# Fitting a nanobody to a CBM-cenC domain-containing protein

How does a binder cover aromatic and aliphatic side chains when acids and bases lie among them? That is the problem at this site on a CBM-cenC domain-containing protein from Metabacillus indicus. Nonpolar surfaces gain from burial, whereas charged groups need water or a suitable partner.

Target sequence: MQIVNRIVNGSFEEGVVAPDSLPSPWLGVRSGVYEGIGHTGKRFGILGTGDNSFICQYVDVNAGESFEFKASMAADSNPSEPRPSATIYILISYYNDSFEFLGYGLKTFIAYDNLTSYSPSKTWSQIYAVTTTAPPGTTKALVLINKLAPIEYFEAPILIDDVMLTTYQIYNSEN

Starting nanobody: DVQLQASGGGSVQAGGSLRLSCVASQNISSFYEMGWYRQVPGSQRERVALIEFSRALYAGSVEGRFTISRDNAKNSIYLQMNNLKPEDSAVYYCRAGSGNSYWGQGTQVTVSS

Folding the sequences together gives this model.
């Protein structure tokens, strides 16, 4: 039995950093990967200001599995010059091979202005949740971190690092 | 270690225009957000305009009159300020952020009625 992480490049340390793209296999809108002091390493993901912004990844999963979701998150804010964070939804959606929706494994949120300020101490909140069991027919999950459109202007960009979706894998003992 | 040099301030009559420039010592494509802030003596520094990726965001008091732009080739951002009002008088600062915050020296803008 061993712990398996289904998220690829969850620390954002792999691939070429470019201003207008996310490294494979990440997808998103109004998001990017930038260099700085990460939760680990030198890179982190960014959800941009002004409108809803997200990153997501499809992962292969099996019916009957459940997962621990983890991510390190922070608002690009400073207590001496604060910027509120918008509400952030974290969704894990189960699908079959035809991409038919089979239900949520996780549907949770971080409330308005309820993330730690990254500056000045480079501080991160740890987000942890357990999913529901993947229903029969499940072959895929979408892992989505979505900052909603702001109520107020100039809300904080959101930093994301060390995204994980972990489960136990039991290997067959026959040879 | 990142240096930002702001310039282009000056005195102008109400209704006039000014263009501020901010030049960075390193490649600005490594910053996800840059912007202009302003401060009047005795007040807190306020956000005027931000540019993030290719999108611009403005304070309501300047929207329609000010335009922020970014030129990665010149390592620069700009603030075109049109139809200036006495209320726009302040010291203007540029900022670059990429998880860290870097500030330029201020440039004075004075708008006389």

The target's strands present Y34, F44 and I46. Its loops add F154, P157, acidic D76 and E81, and basic R30, R83 and K122. All structures and effects on binding here come from computation, not experiment.

Residues belong to the binder unless marked as the target's, and numbering is sequential rather than by an antibody scheme. Each round is compared with the working design, the best so far, which is initially the starting nanobody.

## Round 1: F31Y and Y32V

What do F31Y and Y32V do in CDR1? They are predicted to be strongly deleterious and are dropped. Y32 lies against target Y34, I46 and P157 and hydrogen-bonds to target D76. The shorter valine loses the last two partners. Both new residues make backbone hydrogen bonds with target Y34, apparently too little compensation.

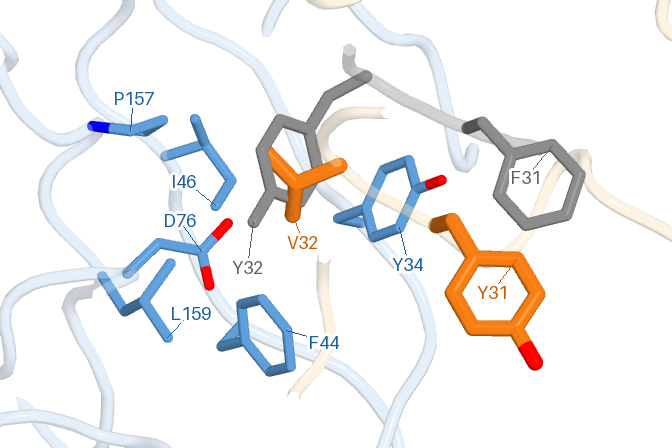
F31Y and Y32V near target Y34, I46 and D76, with old side chains gray, new ones orange and target residues blue. These views use one predicted model apiece and draw its polar contacts as dashes; the text goes by what most predictions agree on, which may be fewer bonds.

## Round 2: E33N and L50F

How do E33N in CDR1 and L50F in CDR2 fare? They give a poorer predicted binder and are discarded. Uncharged N33 only grazes target R83, with which E33 forms a salt bridge. Phenylalanine preserves leucine's contact with target F154, so the lost bridge is a plausible cause, though untested alone.

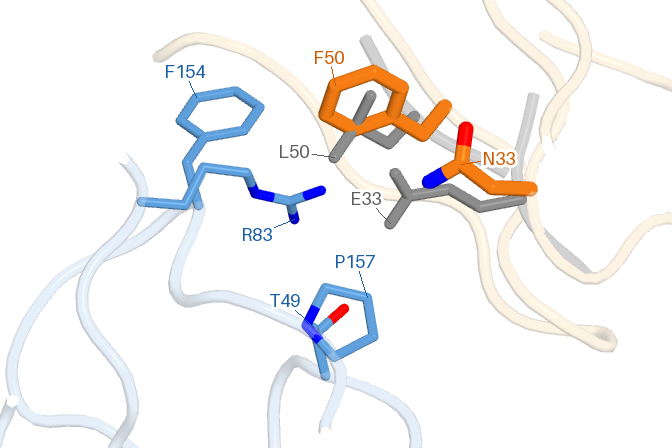
E33N and L50F near target R83 and F154.

## Round 3: Y32L and L57I

What follows from Y32L with L57I in CDR2? The result is a much poorer predicted binder, so neither stays. Like valine, L32 meets target Y34 and I46 but misses target D76 and P157. I57 retains target G50 and F154 while letting go of target T49.

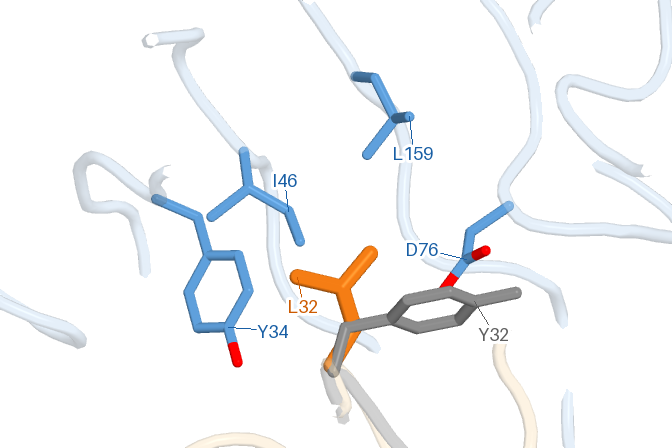
Y32L near target Y34, I46 and D76, with the old binder overlaid on the new pose.

## Round 4: Y32F and E33R

What happens with Y32F and E33R? The pair is predicted to be strongly deleterious and is rejected. The binder cannot be placed reliably, leaving its new contacts unknown. Chemically, F32 lacks the hydroxyl that bonds to target D76, and R33 could repel target R83, which E33 attracts.

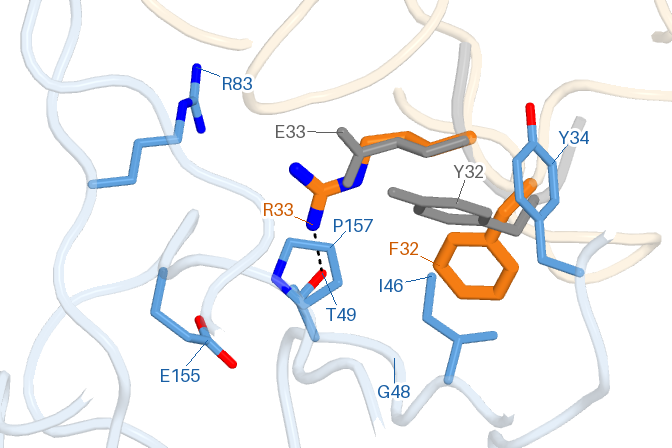
Y32F and E33R with target Y34, I46 and R83.

## Round 5: F31W and F53L

How do F31W and the CDR2 swap F53L affect the design? They are predicted to be neutral, and the working design stands. Either ring at 31 only brushes target Y34. Position 53 keeps target S31 and trades target R30 for Y34, perhaps an even exchange.

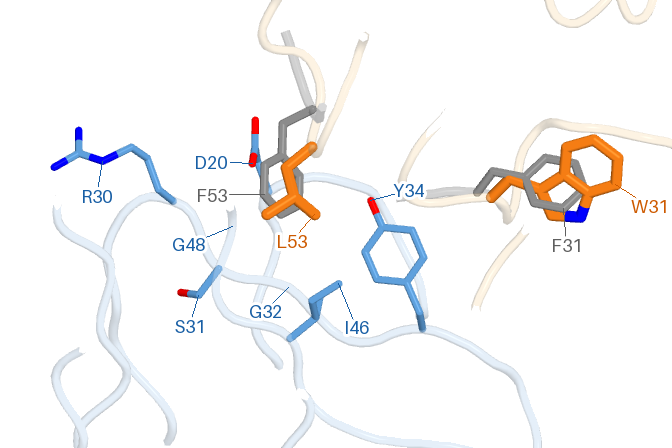
F31W and F53L near target R30, S31 and Y34.

## Round 6: L50Y and G99L

What comes of L50Y with G99L in CDR3? This much poorer predicted binder is set aside. Originally, L50 rests against target F154, and G99 skims target F44, Y118, S119 and K122. Added bulk might crowd either spot, but the modelled complex is too uncertain to tell.

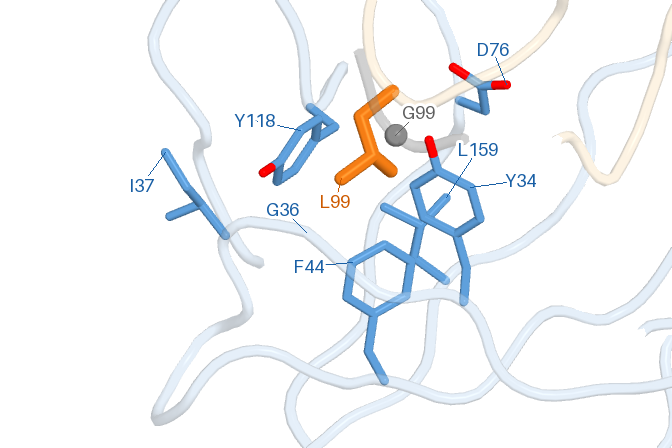
G99L with target F44, D76 and Y118.

## Round 7: L50R

What does L50R do alone? It is predicted to be deleterious, so leucine stays. Arginine hydrogen-bonds to target T49 and the backbone of target Y153, but brings positive charge near target R83. Positions 50 and 59 both lose target F154, suggesting that the polar bonds do not repay the lost nonpolar contact.

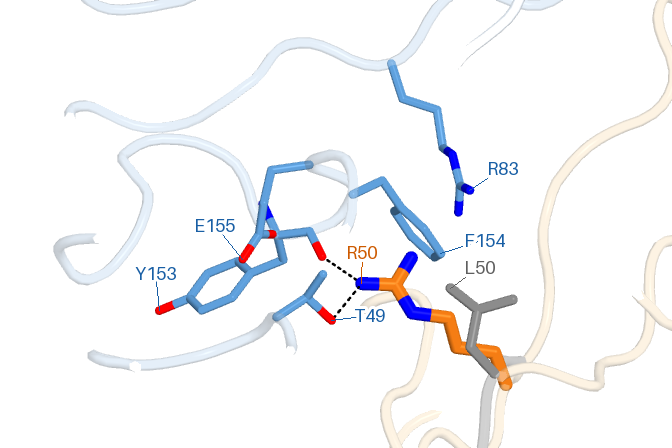
L50R near target T49, R83, Y153 and F154.

## Round 8: L57H and G99Y

How does the design respond to L57H and G99Y? It becomes a poorer predicted binder, and both are dropped. H57 keeps leucine's partners, Y99 reaches target Y118, and S98 gains a hydrogen bond to target D76. R55 loses its bond to the target T49 backbone, but the contacts do not clearly explain the decline.

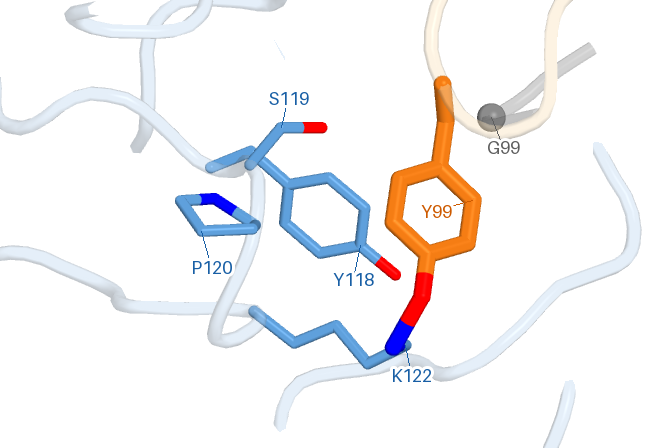
G99Y near target Y118 and K122, with the old binder overlaid on the new pose.

## Round 9: Y32F and L50V

What is the effect of Y32F with L50V? It is predicted to be deleterious, and neither is kept. F32 preserves the ring's contacts and adds target G48, but cannot hydrogen-bond to target D76. V50 appears too short to reach target F154. Either loss could matter.

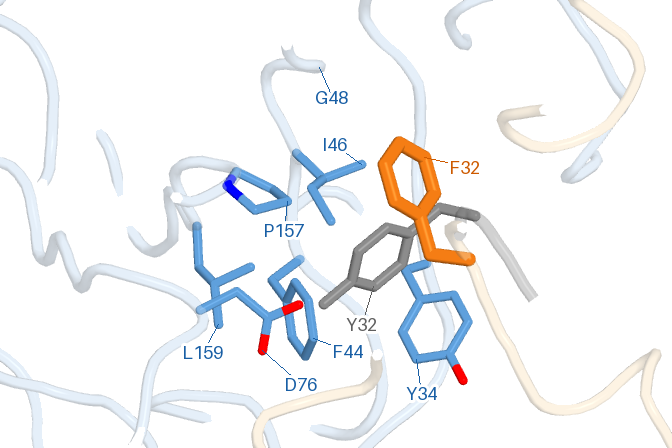
Y32F near target Y34, I46, D76 and P157.

## Round 10: Y32R and N100K

Where do Y32R and the CDR3 swap N100K lead? They yield a poorer predicted binder and are discarded. R32 stays against target Y34 and I46 and forms a salt bridge with target D76, but loses target P157. K100 gives up asparagine's hydrogen bond to target K122, possibly because the lysines repel.

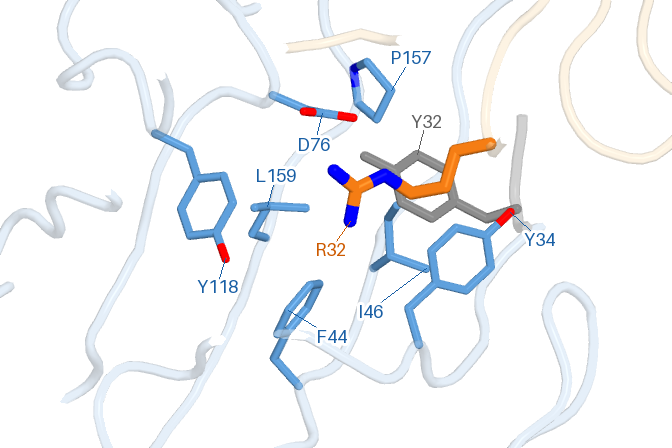
Y32R near target Y34, I46 and D76.

## Round 11: Y32V

How does Y32V fare by itself? It is predicted to be strongly deleterious, so tyrosine remains. Valine again touches target Y34 and I46 without reaching target D76 or P157. This swap alone suffices for a large loss, probably because tyrosine supplies both a broad ring and a distant hydroxyl.

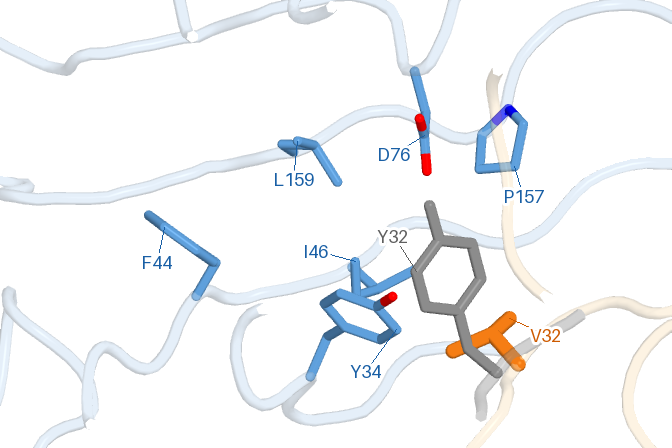
Y32V near target Y34, I46, D76 and P157.

## Round 12: L50F and R95N

What results from L50F with R95N in CDR3? The pair is predicted to be deleterious and is dropped. N95 removes a positive charge near target R83 but finds no lasting partner. F50 still meets target F154, yet A59 loses that ring and L57 loses target T49. The larger side chain may unsettle its neighbors.

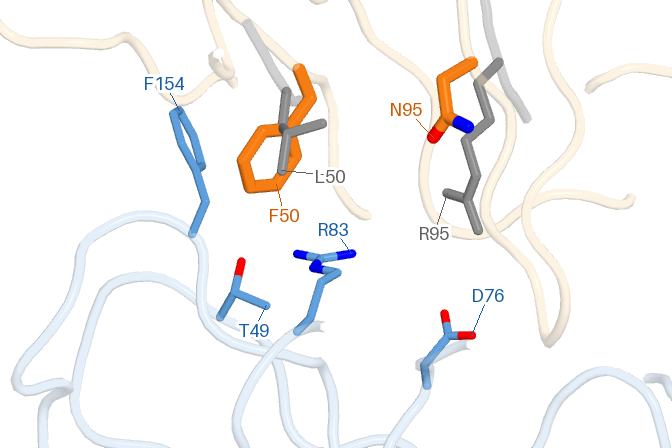
L50F and R95N near target T49, R83 and F154.

## Round 13: L50Y

What does L50Y do on its own? It makes a poorer predicted binder and is not kept. Tyrosine exchanges contact with target F154 for a hydrogen bond to target T49, and A59 also parts from target F154. Although R47 and E52 gain bonds to the target backbone, polar gains again seem a poor substitute for leucine's fit.

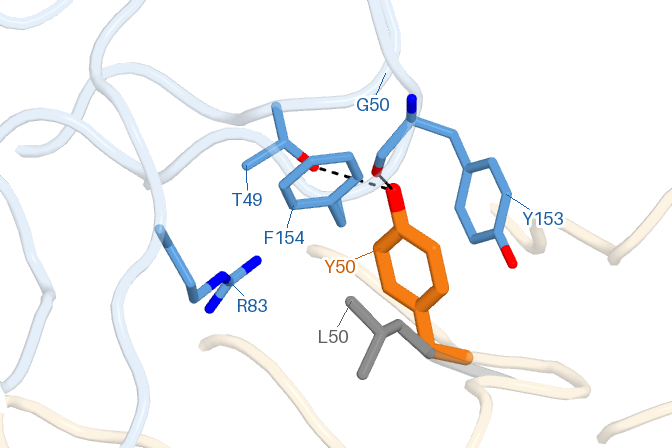
L50Y near target T49 and F154.

## Round 14: S29P and L50Y

What if S29P in CDR1 accompanies L50Y? The combination is predicted to be strongly deleterious and is rejected. Y50 hydrogen-bonds to target T49 and the target G50 backbone, while it and R47 lose target F154. P29 gives up serine's faint contacts with target P19 and Y34. Proline seems to add to the harm, perhaps by constraining the loop.

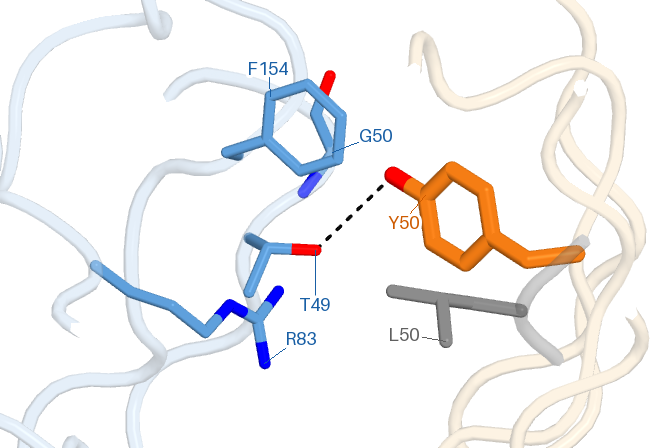
L50Y near target T49, G50 and F154.

## Round 15: N100D

How does N100D fare? It is predicted to be beneficial and enters the working design. The hydrogen bond to target K122 becomes a salt bridge, while Y32 gains target F44 and F53 gains target G48. Aspartate is about asparagine's size, so charge is the likely reason, consistent with the contact lost by lysine in round 10.

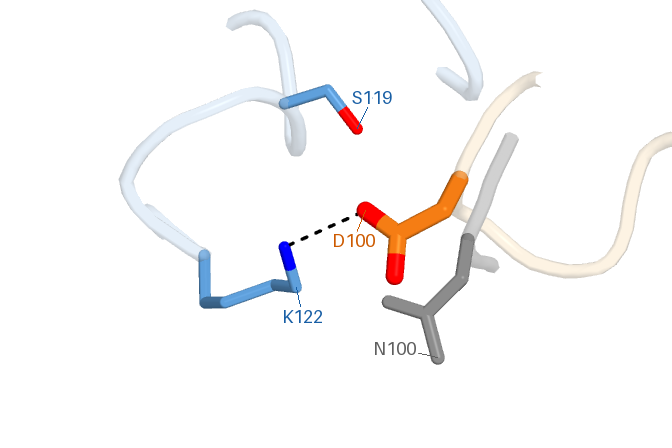
N100D near target S119 and K122.

## Round 16: R55T and L57N

What do R55T and L57N do in CDR2? They give a better predicted binder, and both are carried forward. T55 settles against target G50, giving up arginine's bond to the target T49 backbone and its closeness to target R30. L57, by now against target T49, G50 and Y153, becomes an asparagine that hydrogen-bonds to target T49 and touches target F154.

Relief of repulsion between the arginines may help, but the swaps are not tested separately. Other contacts shift too: S29 gains target P19, and W103 leaves target E81.

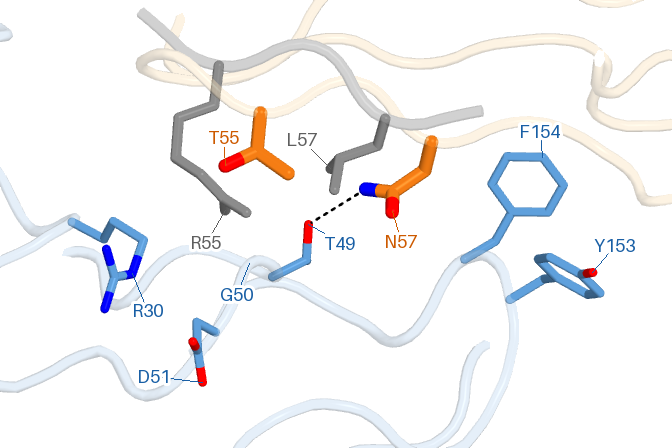
R55T and L57N near target R30, T49, G50 and F154.

## Round 17: S29L and S30K

What do S29L and S30K do in CDR1? They are predicted to be deleterious, leaving the working design unchanged. Despite its size, L29 makes less contact with target P19 than serine does. K30 gains a hydrogen bond with target Y34, but through the backbone, so its charge has no evident partner.

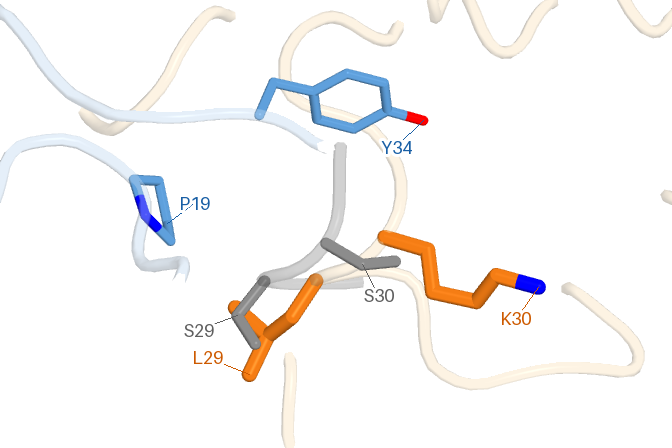
S29L and S30K near target P19 and Y34.

## Round 18: E52S and G97D

What happens with E52S in CDR2 and G97D in CDR3? The pair is predicted to be beneficial and is kept. S52 stays against target T49 and bonded to its backbone, but loses glutamate's bond to that side chain and its contact with target G48. D97 sits near target D76, normally an unfavorable pairing, where glycine had no stable partner.

The gain may therefore be indirect. R95 moves from beside target R83 into a salt bridge with target E81, E33 hydrogen-bonds to target T49, and the G99 backbone bonds to target K122. Neither swap can be credited alone.

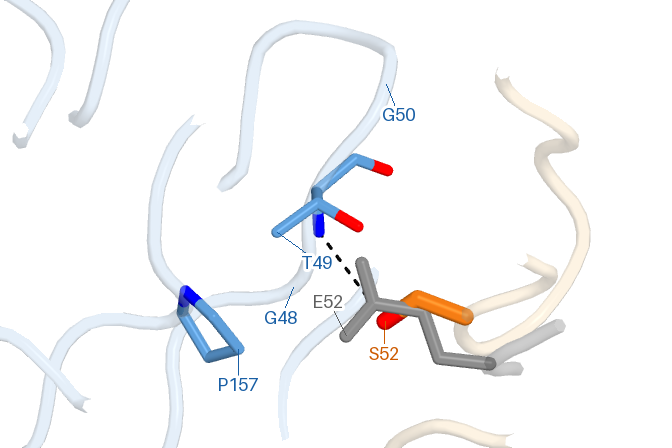
E52S near target G48, T49 and G50.

## The resulting design

The best design overall carries E52S, R55T, L57N, G97D and N100D. It is a much better predicted binder than the start, with a confidently modelled interface.

Final sequence: DVQLQASGGGSVQAGGSLRLSCVASQNISSFYEMGWYRQVPGSQRERVALISFSTANYAGSVEGRFTISRDNAKNSIYLQMNNLKPEDSAVYYCRADSGDSYWGQGTQVTVSS

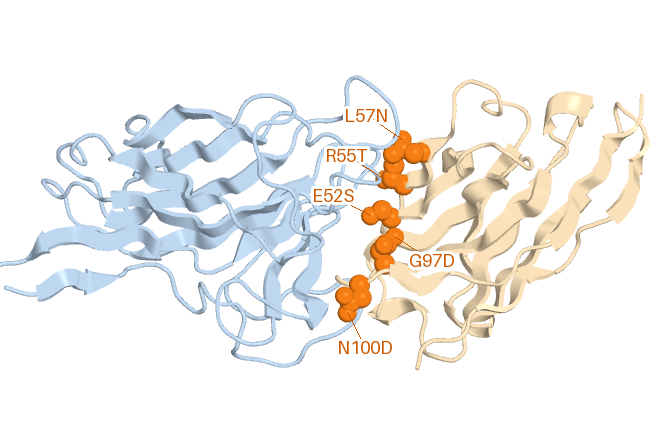
The whole final complex, with the target pale blue, the binder pale orange and side chains that differ from the start as orange spheres.

## What this target wants from a binder

The predictions favor tyrosine at 32, with its ring against target Y34, F44, I46 and P157 and its hydroxyl bonded to target D76. They favor leucine at 50, which joins R47, N57 and A59 around target F154. F53 covers the strands, although leucine appears tolerated there alongside F31W.

Around these contacts, the predictions favor opposite charges: E33 with target R83, D100 with target K122, and R95 with target E81. Small polar side chains at 52, 55 and 57 appear to suit the region around target T49 and G50, though that evidence comes from paired swaps.

The predictions argue against aliphatic residues at 32, larger or smaller replacements for L50, and combinations that remove the acid at 33, put lysine at 100 or replace S29. An extra hydrogen bond seems a poor trade here when it costs the fit against target F154.